Client: What surface of the target does this nanobody cover?

Consultant: The target is a bacterial DUF4258 domain-containing protein. In the model, the nanobody lies across a helix and the neighbouring strands and loops, a hydrophobic patch bordered by charged side chains and exposed backbone.

Client: Here is the target sequence: MISTKEVREAIEYGKIIKDYPDDKYGPSCLIYGKTTHGRPIHIHCSYPTRPLIKIITVYEPDPALWINFEIRR

And the starting nanobody: QVQLQESGGGLVQAGGSLRLSCAASGSTISGWNVGWYRQAPGKQRELVAVIFLGLTFYADSVKGRFTISRDNAKNTVYLQMDSLRPEDTAVYYCNARDMRNPSLDYWGQGTQVTVSS

Modelled complex:
């Protein structure tokens, strides 16, 4: 379970690692950041031109699927 | 290089309102992570509010009283501060960081907010 505080921390210090211009939710991006305790977090977030759904999903990236939590294998 | 210039601080009575501005020059900050931080004398700097895209986050101490917003046409981020309390007294700093290149991380010089009882 990822808390609102953890999401804020990941966004505060995070970076955009992927863009999805043709996403089914409208243009969106994937943010990678870490909590203050080092927990890696991915946030799939829509751009504000389509503000119906701002945060689409939040998860801890599986290292089997991601190199350094940033590059999809 | 990006320069950030804060304005809108001043002296205000408790219960009053101020609107801070963080105007950027040198490059657009429209897609950037922009935050307001504050530091009172003898205390560590603390996060007040952050805006990134359509997402906003607030410190618990200011929720419901402060509102962060962005005007991309003016390359400016605002902090509307309502129901001000003496404990909101601090120097308020604007921070902008490019989420695509986080080494691009800039701070303004700060604006003083003083709330009298």
């Amino acid at each position: 379970m990822i808390s609102t505080k953890e999401v804020r921390e990941a966004i505060e210090y995070g970076k955009i690692i992927k863009d999805y211009p043709d996403d089914k939710y409208g243009p969106s991006c994937l943010i990678y950041g870490k909590t203050t305790h080092g927990r890696p977090i991915h946030i799939h977030c829509s751009y504000p031109t389509r503000p119906l759904i701002k945060i689409i999903t939040v998860y801890e990236p599986d290292p089997a699927l991601w190199i350094n939590f940033e590059i999809r294998r | 290089q990006v320069q950030l210039q804060e304005s809108g601080g001043g002296l205000v009575q408790a219960g009053g309102s101020l609107r801070l501005s963080c105007a950027a020059s040198g490059s657009t900050i429209s897609g950037w992570n922009v935050g307001w931080y504050r530091q009172a004398p003898g205390k560590q700097r603390e996060l007040v509010a952050v805006i990134f895209l359509g997402l906003t986050f607030y410190a618990d101490s200011v929720k419901g009283r402060f509102t962060i917003s962005r005007d991309n046409a003016k390359n400016t981020v605002y902090l509307q501060m309502d129901s001000l309390r003496p404990e909101d007294t601090a120097v308020y700093y604007c921070n902008a960081r490019d989420m695509r290149n986080p080494s691009l991380d800039y701070w303004g010089q700060g604006t003083q907010v003083t709330v009298s009882s």

Consultant: All structures and binding outcomes here are predictions, with no experiment behind them. Numbering runs sequentially along each chain and follows no antibody scheme. The starting design is our current lead.

Client: Would F52L, M99F and R100K together leave it binding any differently?

Consultant: Yes, far more weakly, the prediction says. In the lead, CDR2 Phe52 and CDR3 Met99 both rest on the target's Ile11, Ile16 and Ile31, while binder Arg100 forms a salt bridge with target Asp19 and a hydrogen bond with target Tyr47. The candidate has no reliable binding pose. Each change keeps the chemical class, so shape may matter, but none can be blamed individually.

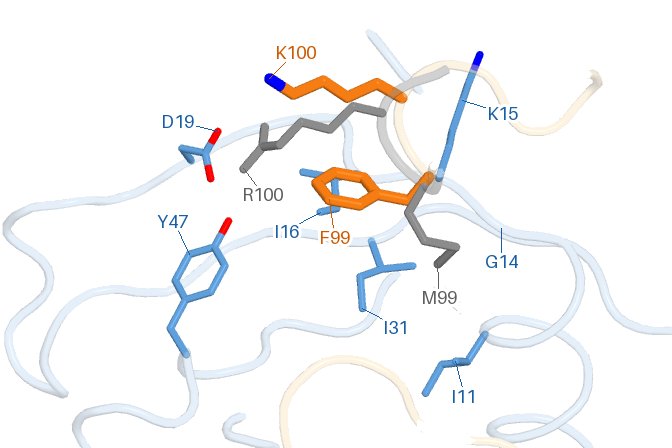
M99F and R100K overlaid on the lead's pose, with old side chains gray, new ones orange, and target Ile11, Ile16, Asp19, Ile31 and Tyr47 blue. The close-ups each come from a single predicted structure, whose polar contacts are dashed; the discussion ignores those that don't recur across predictions.

Client: Tell me whether L55D affects binding.

Consultant: It seems to: predicted binding weakens greatly. Leu55 in CDR2 sits against the target's Cys45, Lys54 and Ile55, and with aspartate no convincing complex emerges. Burying a charge there probably costs more than the nearby lysine can repay.

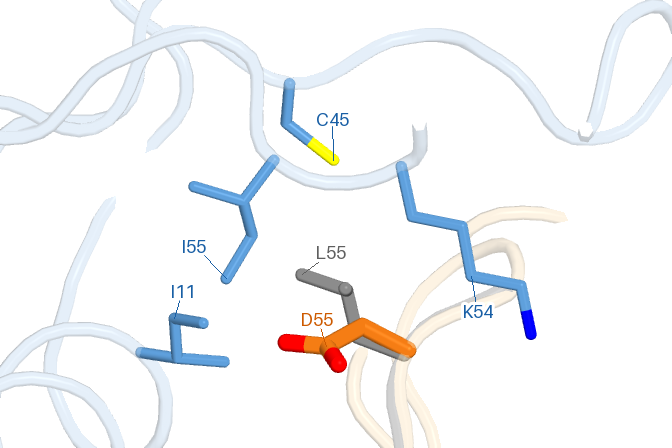
L55D overlaid on the lead's pose, beside target Cys45, Lys54 and Ile55.

Client: Can the R97T candidate out-bind the current lead?

Consultant: No, it is predicted to fall far short. Arg97 in CDR3 hydrogen-bonds to the backbone of target Glu12 and Gly14, at the helix's end, and leans on target Tyr13. Threonine is presumably too short to reach those carbonyls, and the candidate cannot be placed with confidence.

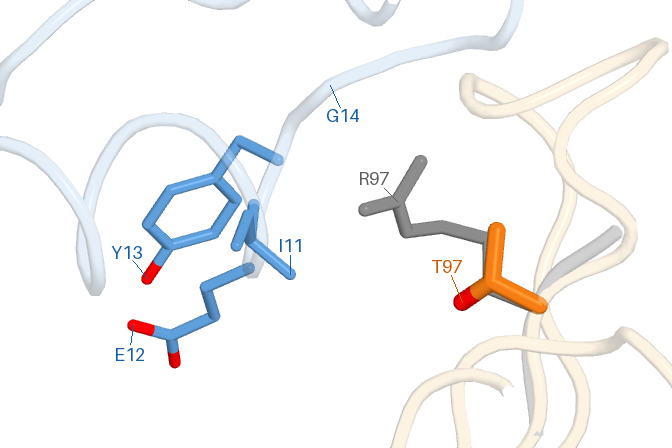
R97T overlaid on the lead's pose, near target Glu12, Tyr13 and Gly14.

Client: True or false: R97I changes binding very little.

Consultant: False; modelled binding deteriorates sharply, again with no dependable pose. Isoleucine offers hydrophobic bulk, but its side chain cannot donate hydrogen bonds. Since polar and nonpolar replacements both fail, the position likely relies on arginine's combination of reach, charge and donors.

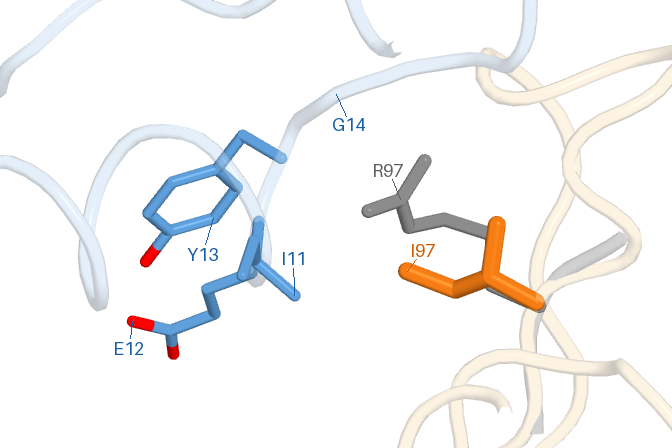
R97I overlaid on the lead's pose, near target Glu12, Tyr13 and Gly14.

Client: Would V50L make the nanobody bind any differently?

Consultant: Yes, more strongly, by prediction. Val50 in CDR2 has no consistent contact with the target, whereas leucine reaches Glu12 on the target helix. The extra carbon plausibly fills a gap. This candidate becomes the current lead.

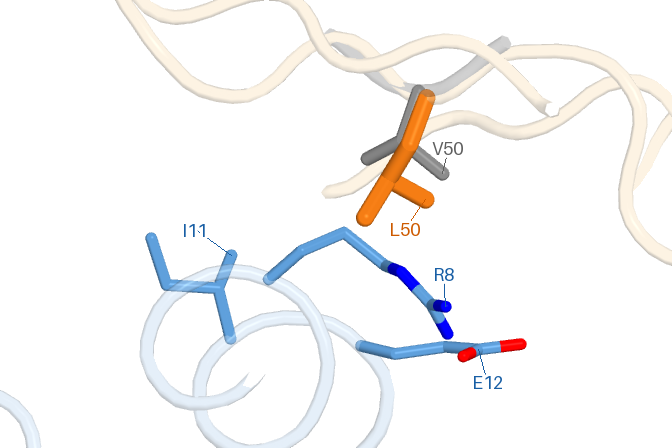
V50L beside target Arg8, Ile11 and Glu12.

Client: Tell me whether L50N, F57Q and P102S together affect binding.

Consultant: They seem to: computed binding is much weaker. Binder Asn50 only grazes target Ile11, where leucine pressed on Glu12. Binder Phe57 covers target Val7, Arg8 and Ile11, but glutamine keeps only Arg8, albeit with a hydrogen bond to its backbone. Binder Ser102 loses proline's contact with target Lys15, and CDR2 contacts shift from target Lys54 toward Ile53. Lost hydrophobic cover on the helix is a likely cause, though the changes cannot be separated.

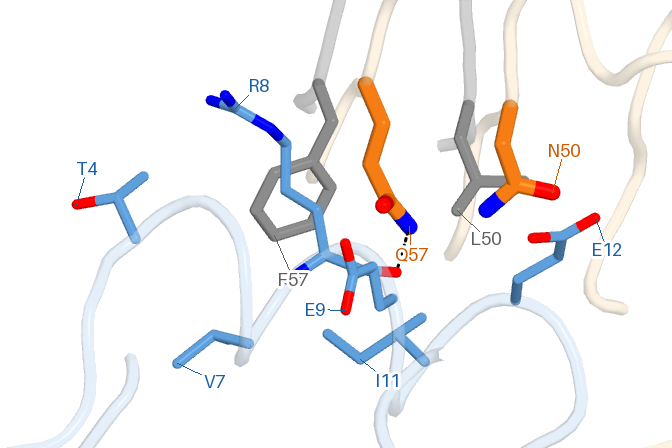
F57Q and L50N near target Val7, Arg8, Ile11 and Glu12.

Client: Can G54Y out-bind the current lead?

Consultant: Yes, the prediction says it can. Gly54 in CDR2 offers only a backbone hydrogen bond to target Lys54. Tyrosine lies against the target's Ser46, Pro48, Lys54 and Ile56, and hydrogen-bonds to both the side chain and backbone of Ser46. A ring with a polar tip seems well suited to this mixed surface. Neighbours adjust: binder Phe57 gains target Thr4, for example, while binder Leu55 leaves target Lys54 and Ile55. The current lead now carries V50L and G54Y.

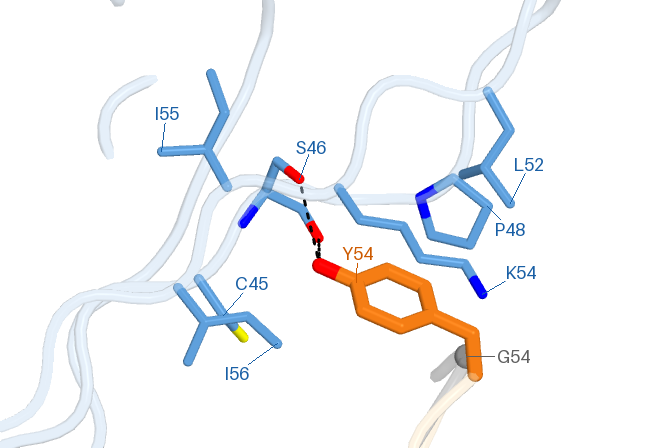
G54Y among target Ser46, Pro48, Lys54 and Ile56.

Client: True or false: combining L53M, Y54Q and P102V changes binding very little.

Consultant: False; predicted binding deteriorates. Binder Gln54 gives up tyrosine's contacts around target Ser46 and settles by target Leu52 and Ile53. Binder Met53 keeps target Pro48 but trades Tyr47 for Ile53, while binder Val102 still touches target Lys15. Losing the ring is a plausible explanation, though it is not isolated here.

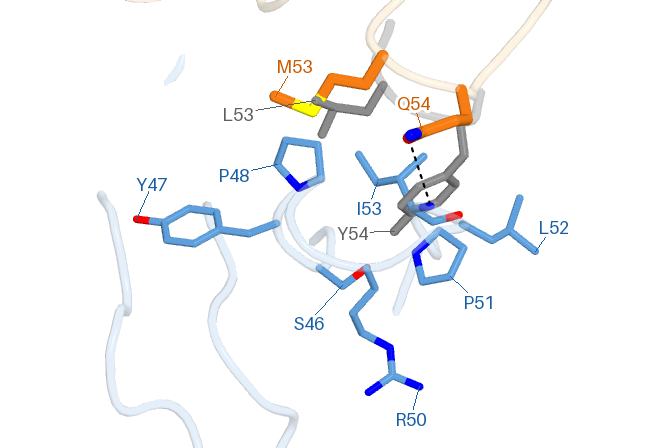
Y54Q and L53M near target Ser46, Tyr47, Pro48, Leu52 and Ile53.

Client: Would G31T, N33A and N101D leave it binding any differently from the current lead?

Consultant: Yes, it is expected to bind more strongly. Binder positions 31 in CDR1 and 101 in CDR3 make no lasting target contact before or after. Binder Asn33 loses its hydrogen bond to the backbone of target Ile11, which alanine merely brushes. Elsewhere, binder Leu50 gains target Ile11 and binder Tyr54 gains target Cys45. The loops may settle closer, but the contacts don't clearly explain the gain or say which change matters. All three pass into the current lead.

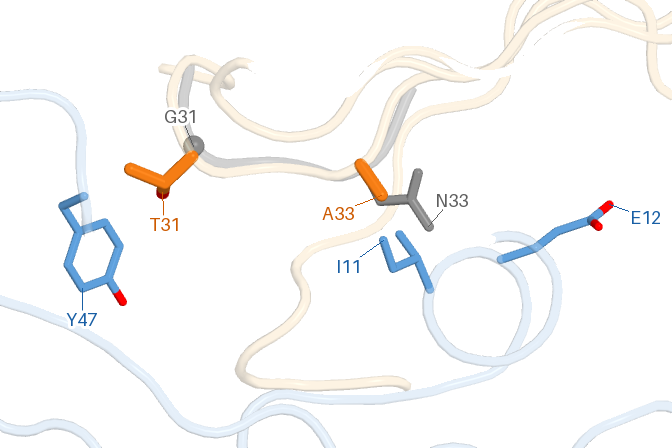
N33A and G31T with target Ile11, Glu12 and Tyr47.

Client: Tell me whether F52R, L55S and R100G affect binding.

Consultant: They seem to: modelled binding drops steeply, and no trustworthy pose remains. In the lead, binder Phe52 covers target Ile11 and Ile31, binder Leu55 now meets target Ile56, and binder Arg100 pairs with target Asp19. The candidate puts a charge at the hydrophobic patch, shrinks a packing residue and removes the salt bridge. Any of these could hurt.

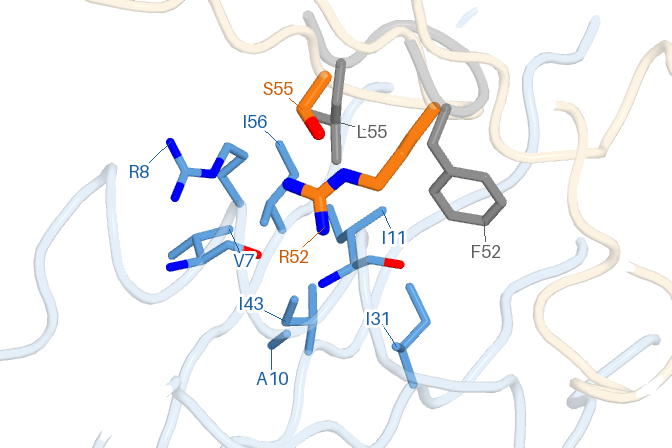
F52R and L55S overlaid on the lead's pose, near target Ile11, Ile31 and Ile56.

Client: Can the L50G candidate beat the current lead?

Consultant: No, its predicted binding falls far short. Binder Leu50 rests on target Ile11 and Glu12, and glycine leaves the docking uncertain. Those contacts may not be the whole story, because the starting valine manages without them. Glycine may also leave a cavity or loosen the base of CDR2.

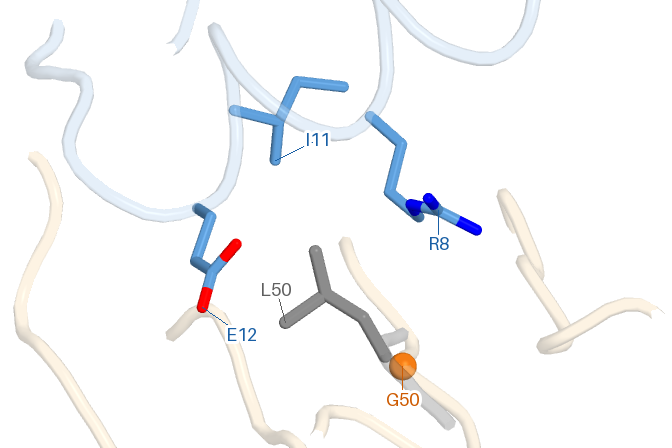
L50G beside target Arg8, Ile11 and Glu12.

Client: True or false: S30R, W32Y and D98N together change binding very little.

Consultant: True, as predicted. Binder positions 30 and 32 in CDR1 and 98 in CDR3 have no steady hold on the target with either set of side chains. Binder Tyr54 loses its contact with target Cys45, at no evident cost. The current lead stays.

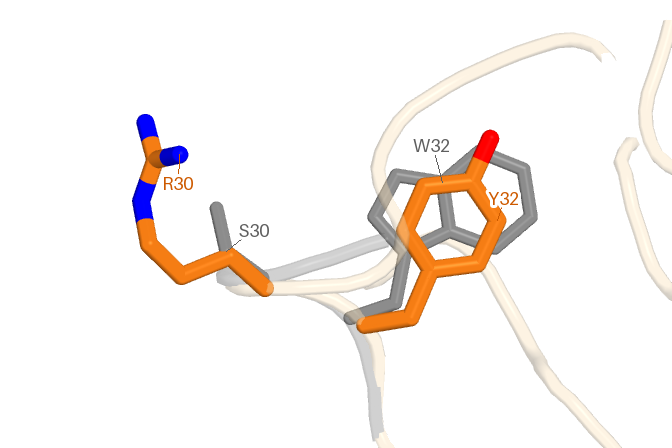
S30R and W32Y, with no target residue close enough to draw.

Client: Would S30R alone make any difference?

Consultant: No, essentially none to computed binding. Neither serine nor arginine engages the target there, so the added charge probably faces solvent. Binder Leu50 picks up target Arg8 without apparent benefit, and the change is not kept.

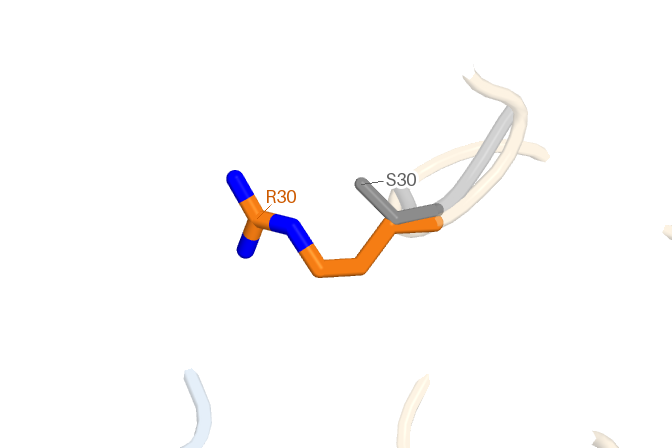
S30R, with no target residue near enough to show.

Client: Tell me whether F52D, Y54S and P102K affect binding.

Consultant: They seem to: predicted binding weakens severely, with no credible pose. The binder loses the Phe52 ring over target Ile11 and Ile31, and the Tyr54 ring by target Ser46 and Pro48. Binder Lys102 would also bring a positive charge near target Lys15. Poorer packing and repulsion may both contribute.

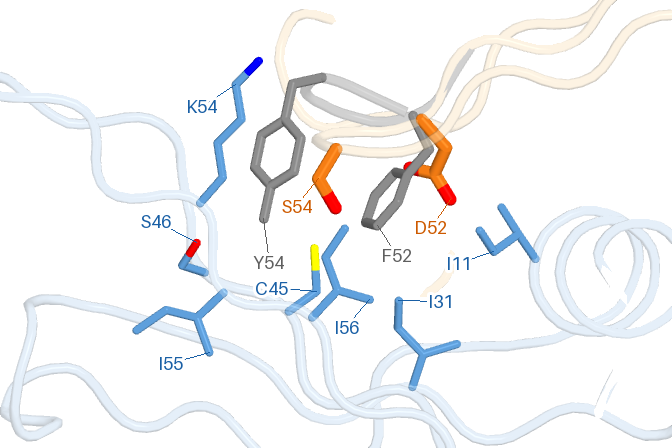
Y54S and F52D overlaid on the lead's pose, near target Ile11, Ile31, Ser46 and Ile56.

Client: Can D98N by itself out-bind the current lead?

Consultant: No, the prediction is a tie. Although binder residue 98 sits between Arg97 and Met99, neither aspartate nor asparagine holds a target contact, so its charge appears dispensable. Binder Leu50 again gains target Arg8, and the lead is unchanged.

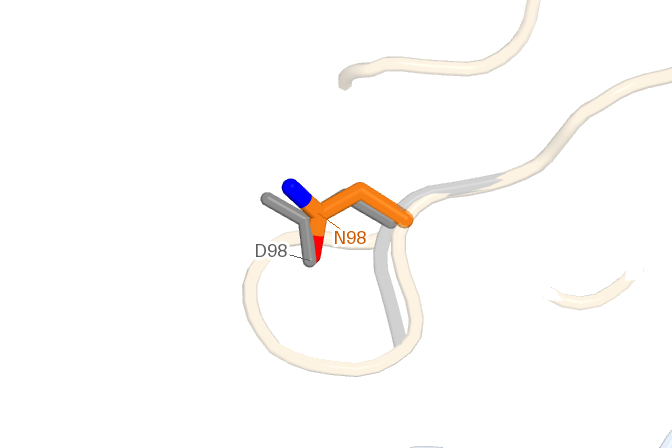
D98N, with no target residue close enough to draw.

Client: True or false: L55Q changes binding very little.

Consultant: False; expected binding deteriorates greatly. Binder Leu55 lies against target Ile56, whereas glutamine contacts target Lys54 and Ile55. Next door, binder Tyr54 loses target Cys45 and its hydrogen bonds to target Ser46. Leucine may help position the tyrosine, but aspartate also fails before the tyrosine is present, which suggests the site favors a hydrophobic side chain in its own right.

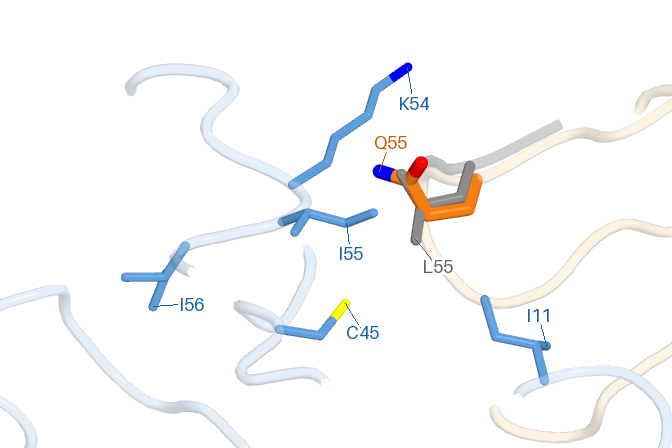
L55Q beside target Cys45, Lys54, Ile55 and Ile56.

Client: Which design comes out best overall?

Consultant: The one carrying G31T, N33A, V50L, G54Y and N101D. It is predicted to bind far better than the start, with a confidently modelled interface.

Its sequence is: QVQLQESGGGLVQAGGSLRLSCAASGSTISTWAVGWYRQAPGKQRELVALIFLYLTFYADSVKGRFTISRDNAKNTVYLQMDSLRPEDTAVYYCNARDMRDPSLDYWGQGTQVTVSS

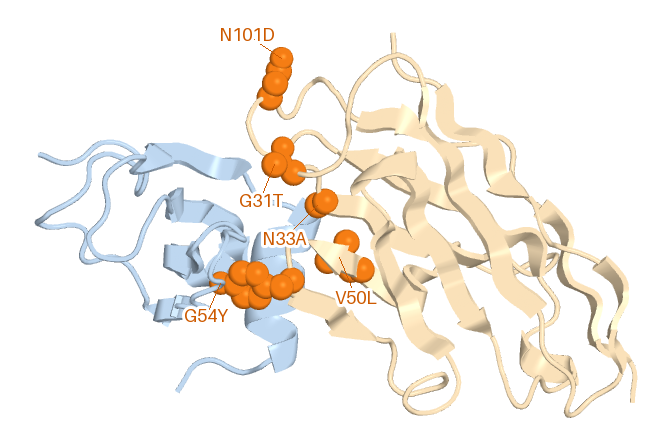
The whole final complex, with the target pale blue, the binder pale orange and side chains that differ from the start as orange spheres.

Client: So what does this target want from a binder?

Consultant: The predictions favor a hydrophobic CDR2: Leu50, Phe52 and Phe57 around the target's Ile11, Leu53 on the target's Tyr47 and Pro48, and Leu55 on its Ile56. At binder position 54 they favor tyrosine, which both packs and hydrogen-bonds around target Ser46.

In CDR3 they favor a long donor, Arg97, for the backbone at the end of the target helix. The best design also keeps Met99 along target Ile16, Arg100 paired with target Asp19 and Pro102 on target Lys15, though these are only ever changed in combinations. Framework Tyr37 and Leu47, never varied, meet target Glu12 and Arg8.

Binder positions 30, 32 and 98 look tolerant of the changes tried. The predictions argue against shortening Arg97, stripping position 50 to glycine or making position 55 polar or charged and, less directly, against giving up the aromatic rings at 52, 54 and 57.